Side-chain replacements in a minibinder against small ribosomal subunit protein bS20

The target is small ribosomal subunit protein bS20: MANSKSALKRIRTSERNRLRNKSYKSAVRTLMKKYLQAVEEYAASPTPENKAVVDQRMSAAYSKIDKAVKRSVLHRNNGARKKARLAKALQQVASAS

The starting minibinder is: SELERLRRALRETKAERRRLEAMEKAADAAGEPDSVVDSYDEQQDELIMTAAELAFQIRELEQ

All structures and outcomes here are computed predictions, and none has been confirmed by experiment.

Round 1 makes the replacement A52->L in the binder's second helix, and it scores far below the starting design. The alanine rests against target V39 and E40, while the leucine variant cannot be placed reliably on the target. The spot probably has room for only a small side chain. The starting design remains the template, meaning the best design so far, on which each new variant is built.

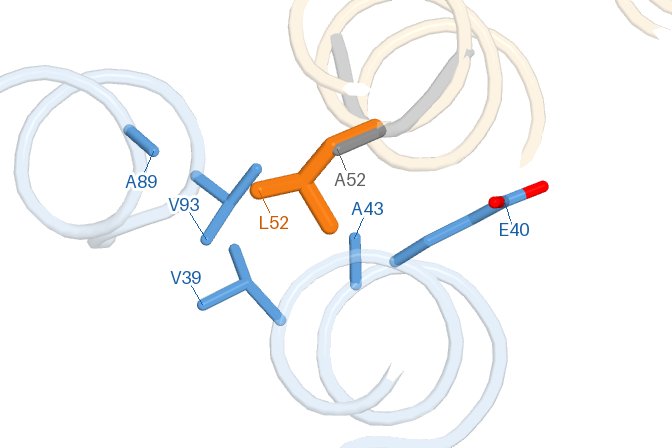
A52->L overlaid on the template's pose near target V39, E40 and A43, with the old side chain in gray, the new one in orange and target residues in blue. Dashes in these pictures mark polar contacts in a single prediction; the discussion ignores those that don't recur across predictions.

In round 2, F56->A is predicted to impair binding severely. One turn along from binder A52, the phenylalanine lies against target V93, and without it no convincing complex forms. A methyl group is likely too short to maintain this hydrophobic contact.

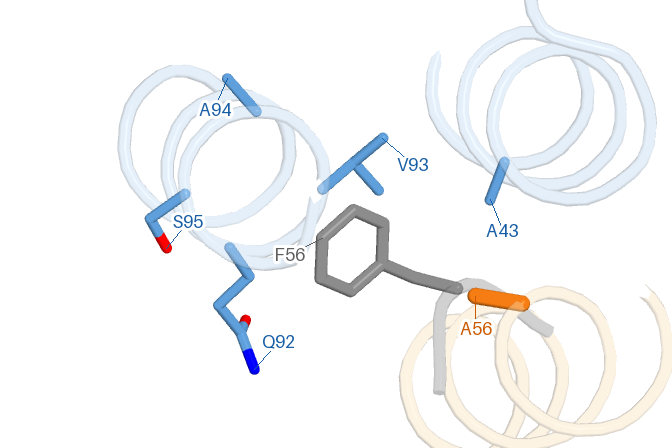
F56->A with target A43, Q92 and V93.

Round 3 combines R8->E in the first helix with M49->Q in the second, and the pair is predicted to bind worse. Position 8 has no consistent partner in either form. The methionine lies across target R85, K88 and A89, whereas glutamine keeps A89 and hydrogen bonds to Q92. Binder D45 also loses its salt bridge to target R85. Reduced packing at 49 is a plausible cause, but the replacements are not tested separately.

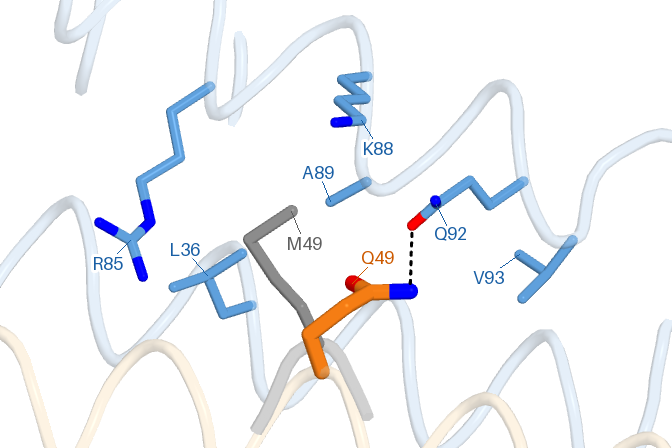
M49->Q among target R85, K88, A89 and Q92.

E46->P, in round 4, scores far below the template. The glutamate's salt bridge to target R85 disappears and the binder shifts, so that target K33 pairs with binder E21 and E24 instead of D45. Proline removes the charge and tends to distort the middle of a helix, and either effect could matter.

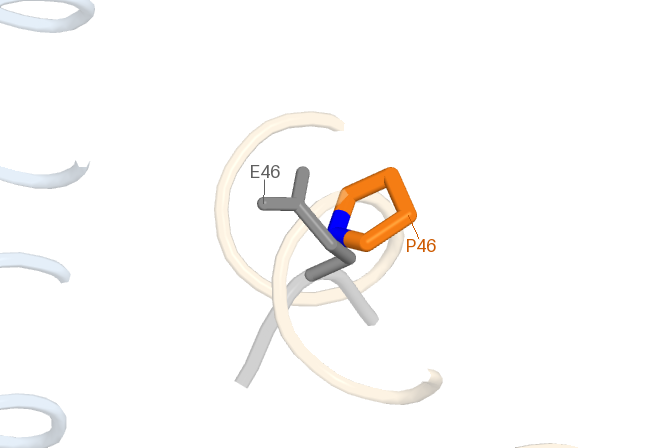
E46->P, with the earlier binder overlaid on the new pose and no target residue near enough to draw.

Round 5 pairs K14->Y in the first helix with R59->M near the end of the second, and predicted binding is much worse. In the template, K14 forms a salt bridge with target E40, while R59 hydrogen bonds to the backbone of target A43 and leans on the target's loop residue P46. The variant has no dependable pose. Both replacements remove a positive charge, and their effects cannot be separated.

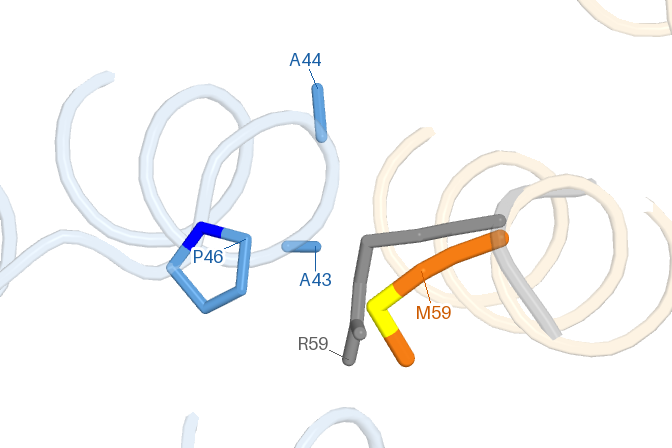
R59->M overlaid on the template's pose beside target A43, A44 and P46.

With Q44->L in the middle of the second helix, round 6 scores far below the template. The glutamine sits against target K33, and the leucine variant finds no clear placement. A polar amide presumably suits the neighborhood of this lysine better than a branched hydrocarbon does.

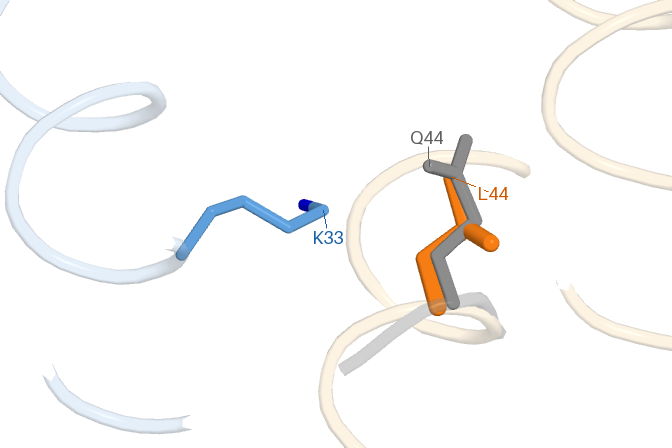
Q44->L overlaid on the template's pose next to target K33.

Round 7 tries A55->I, late in the second helix, and scores about level with the template, which is kept. The alanine nestles against target A43 and A44, but the isoleucine has no lasting contact and the binder moves. Binder E21 gains a salt bridge to target R29, while binder K14 and D28 lose theirs, and binder R17 ends up near the like charges of target R29 and K33. These contacts do not readily explain the even result.

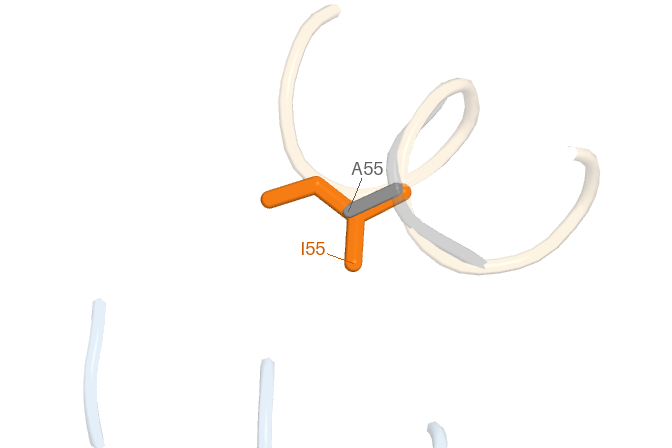
A55->I, with the earlier binder overlaid on the new pose and no target residue within drawing range.

In round 8, I48->T is predicted to improve binding, and the variant becomes the template. From the middle of the second helix, isoleucine touches target K33, L36 and Q37. The smaller threonine keeps only L36, which binder M49 now reaches too. The salt bridges from binder K14, E24 and D28 are lost, so the contacts offer no clear reason for the gain.

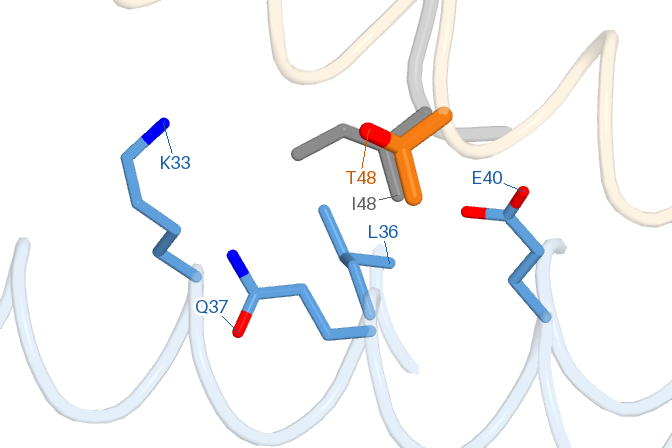
I48->T facing target K33, L36, Q37 and E40.

Round 9 introduces D34->L at the start of the second helix and scores far below the template. The aspartate only grazes target K22, yet the variant yields no trustworthy complex. Such a faint contact hardly explains the drop, though a negative charge here may stabilize the helix's N-terminal end or help attract the basic target.

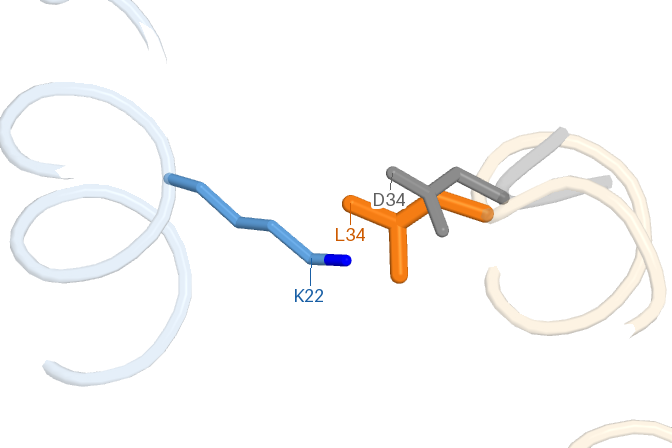
D34->L overlaid on the template's pose near target K22.

Round 10's M49->N is predicted to bind much worse. In this template the methionine touches target L36, R85 and A89 and has a backbone hydrogen bond with Q92. With asparagine, the binder's placement becomes uncertain. A short polar side chain probably cannot cover the same nonpolar surface.

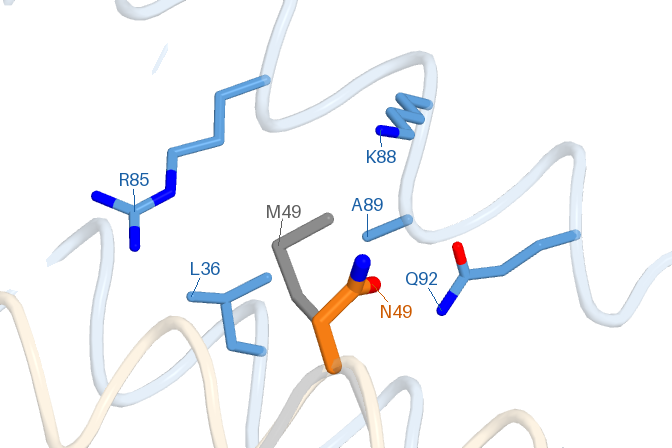
M49->N overlaid on the template's pose among target L36, R85, A89 and Q92.

Round 11 brings D45->E and E60->L, both in the second helix, and the pair scores above the template and is carried forward. Position 45 stays against target L36 but switches its salt bridge from target K33 to R85, while binder E24 picks up K33. Position 60 has no regular target contact before or after. Glutamate's extra methylene may give it a better reach to R85, but a contribution from L60 cannot be excluded.

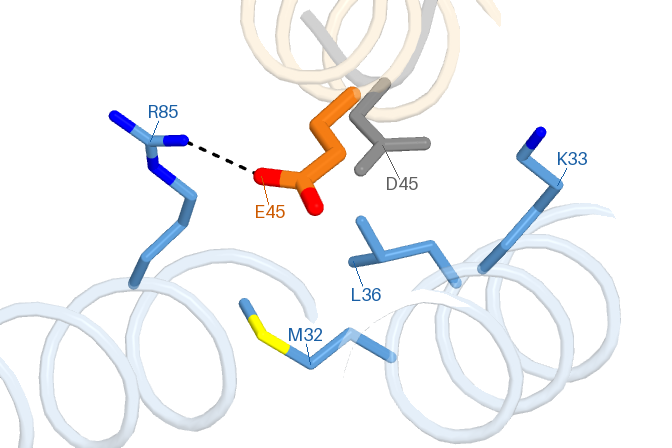
D45->E with target M32, K33, L36 and R85.

Round 12 puts isoleucine back with T48->I, which is predicted to improve binding and gives the new template. Contact widens from target L36 alone to K33, L36 and Q37. Binder K14, D28 and D34 also gain salt bridges to target E40, K22 and K25, respectively. The preference is the opposite of round 8, and the backgrounds differ only at 45 and 60. Since 45 is one helical turn from 48 and also touches target L36, the two positions may influence each other's fit.

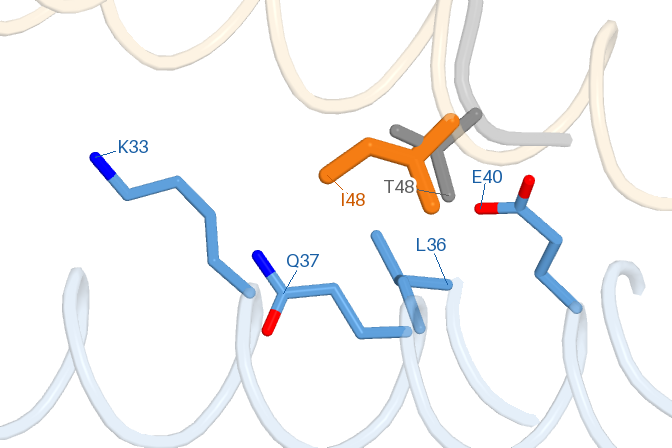
T48->I facing target K33, L36, Q37 and E40.

Together, E45->F and E53->M in the second helix put round 13 far below the template. Phenylalanine spreads over target M32, K33, L36 and R85 but cannot form glutamate's salt bridge to R85. Position 53 goes from brushing target Q92 and V93 to resting on Q92. Binder D41 and E42 gain salt bridges, while binder V37, Q44 and M49 each lose some packing. The ring may crowd its neighbors, although M53 could share the blame.

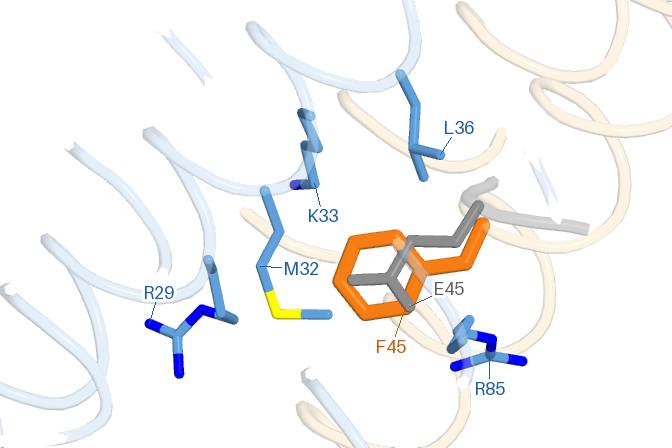
E45->F among target R29, M32, K33, L36 and R85.

Round 14 makes D41->E and A52->K along the second helix, and the combination is predicted to impair binding sharply. The template's D41 lies against target R29 and pairs with K33, while its A52 sits on target V39 and E40. No reliable pose emerges for the variant. Although lysine could in principle pair with E40, the result fits the lack of room suggested by round 1. The role of binder E41 remains unresolved.

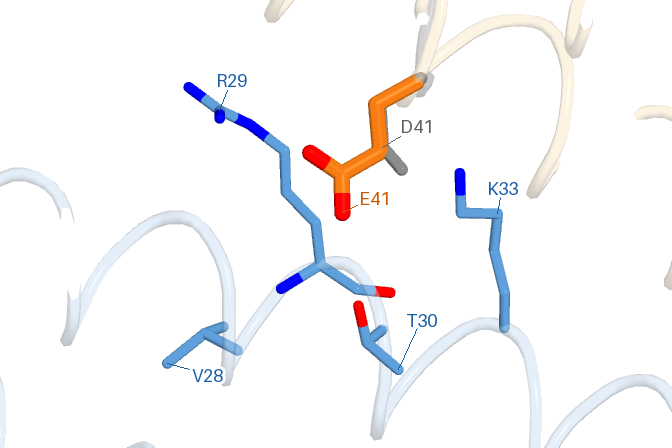
D41->E overlaid on the template's pose beside target R29, T30 and K33.

In round 15, Q44->D with A55->I scores far below the template. The glutamine both touches and hydrogen bonds to target K33, whereas the shorter aspartate holds no contact despite its complementary charge. Position 55 trades target A44 for E40, A43 and V93. Binder D38 and D41 gain salt bridges as binder R17 and E24 lose theirs. Rounds 6 and 7 cast suspicion on position 44, but they use an earlier template and do not settle the matter.

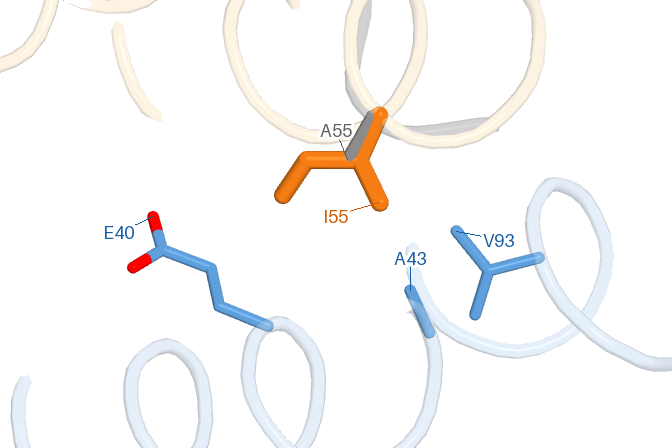
A55->I near target E40, A43 and V93, with the earlier binder overlaid on the new pose.

Round 16 combines E42->R and M49->A in the second helix, and predicted binding falls steeply. E42 pairs with target R81, and M49 spans target L36, R85, K88 and A89, but neither new residue keeps a stable contact. Binder E46 also loses its salt bridge to R85, and binder F56 leaves target V93. Charge repulsion at 42 and an unfilled space at 49 could both contribute.

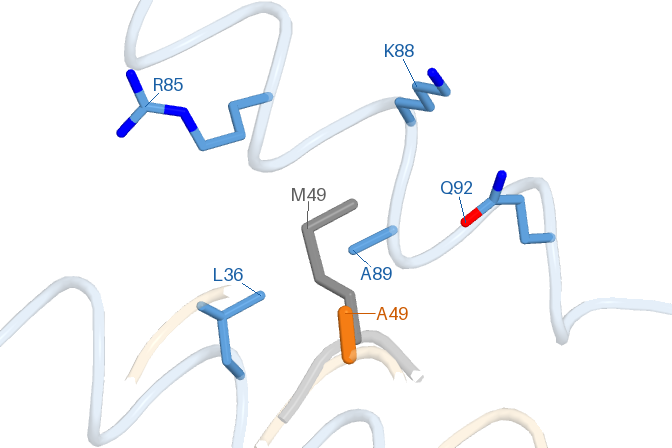
M49->A with target L36, R85, K88 and A89.

M49->F alone, in round 17, is predicted to bind far worse. The ring keeps target R85 and A89 but misses L36 and K88, and binder V37 and E45 lose their packing against target R29 and R85. Hydrophobicity alone seems insufficient here. Methionine's long, flexible, nonpolar chain probably follows this surface better than a rigid ring or the polar and small alternatives.

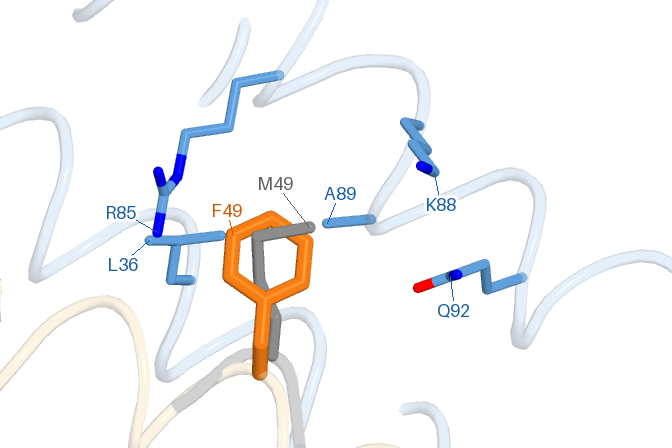
M49->F among target L36, R85, K88 and A89.

Round 18's F56->L leaves predicted binding about unchanged, so the template keeps phenylalanine. Leucine touches target A96 instead of V93, and binder E45, E46 and M49 each lose an interaction with target R85. Set beside the alanine of round 2, this suggests that position 56 needs hydrophobic bulk but not necessarily a ring. The contacts do not show why the losses at R85 cost so little.

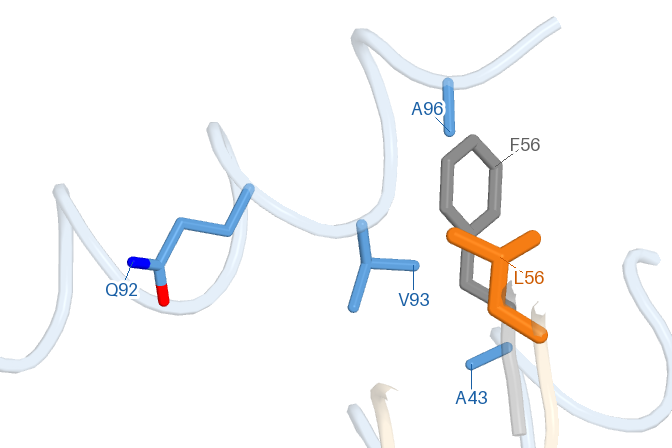
F56->L with target A43, Q92, V93 and A96.

The best design overall is the template from round 12. It differs from the start only by D45->E and E60->L, scores far above it, and has a confidently predicted interface.

Its sequence is: SELERLRRALRETKAERRRLEAMEKAADAAGEPDSVVDSYDEQQEELIMTAAELAFQIRLLEQ

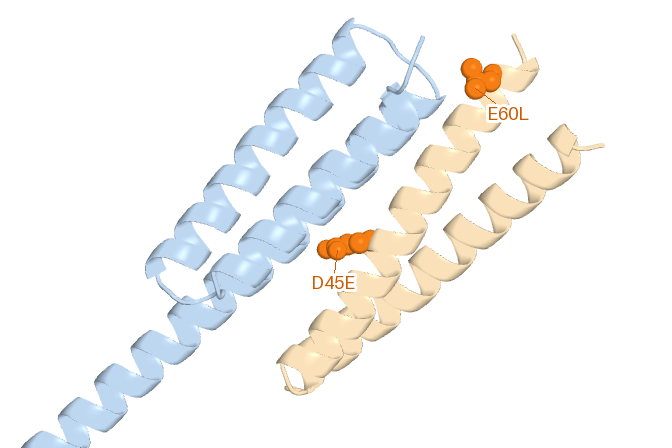
The whole final complex, with the target in pale blue, the binder in pale orange and the side chains that differ from the start as orange spheres.

For this target, the predictions favor a helix with a closely fitted nonpolar stripe. On the binder, that means flexible M49 against target L36, R85, K88 and A89, small A52 against target V39 and E40, and a sizeable hydrophobe, phenylalanine or leucine, at 56. Position 48 faces target L36 and favors isoleucine when the binder has E45 and L60, but threonine when it has D45 and E60.

Around the stripe, the favored design meets the target's basic surface with acidic side chains. Binder E24, D28, D34, D38 and D41 serve the target stretch from K22 to K33, and binder E42, E45 and E46 serve target R81 and R85. Binder Q44 offers an amide to target K33, binder K14 and R17 pair with target E40, and binder R59 reaches the backbone of target A43. Many of these roles rest on modelled contacts or paired replacements alone.

The predictions argue against bulk at binder position 52, alanine at 56, a polar or aromatic residue at 49, proline at 46, and leucine in place of D34 or Q44.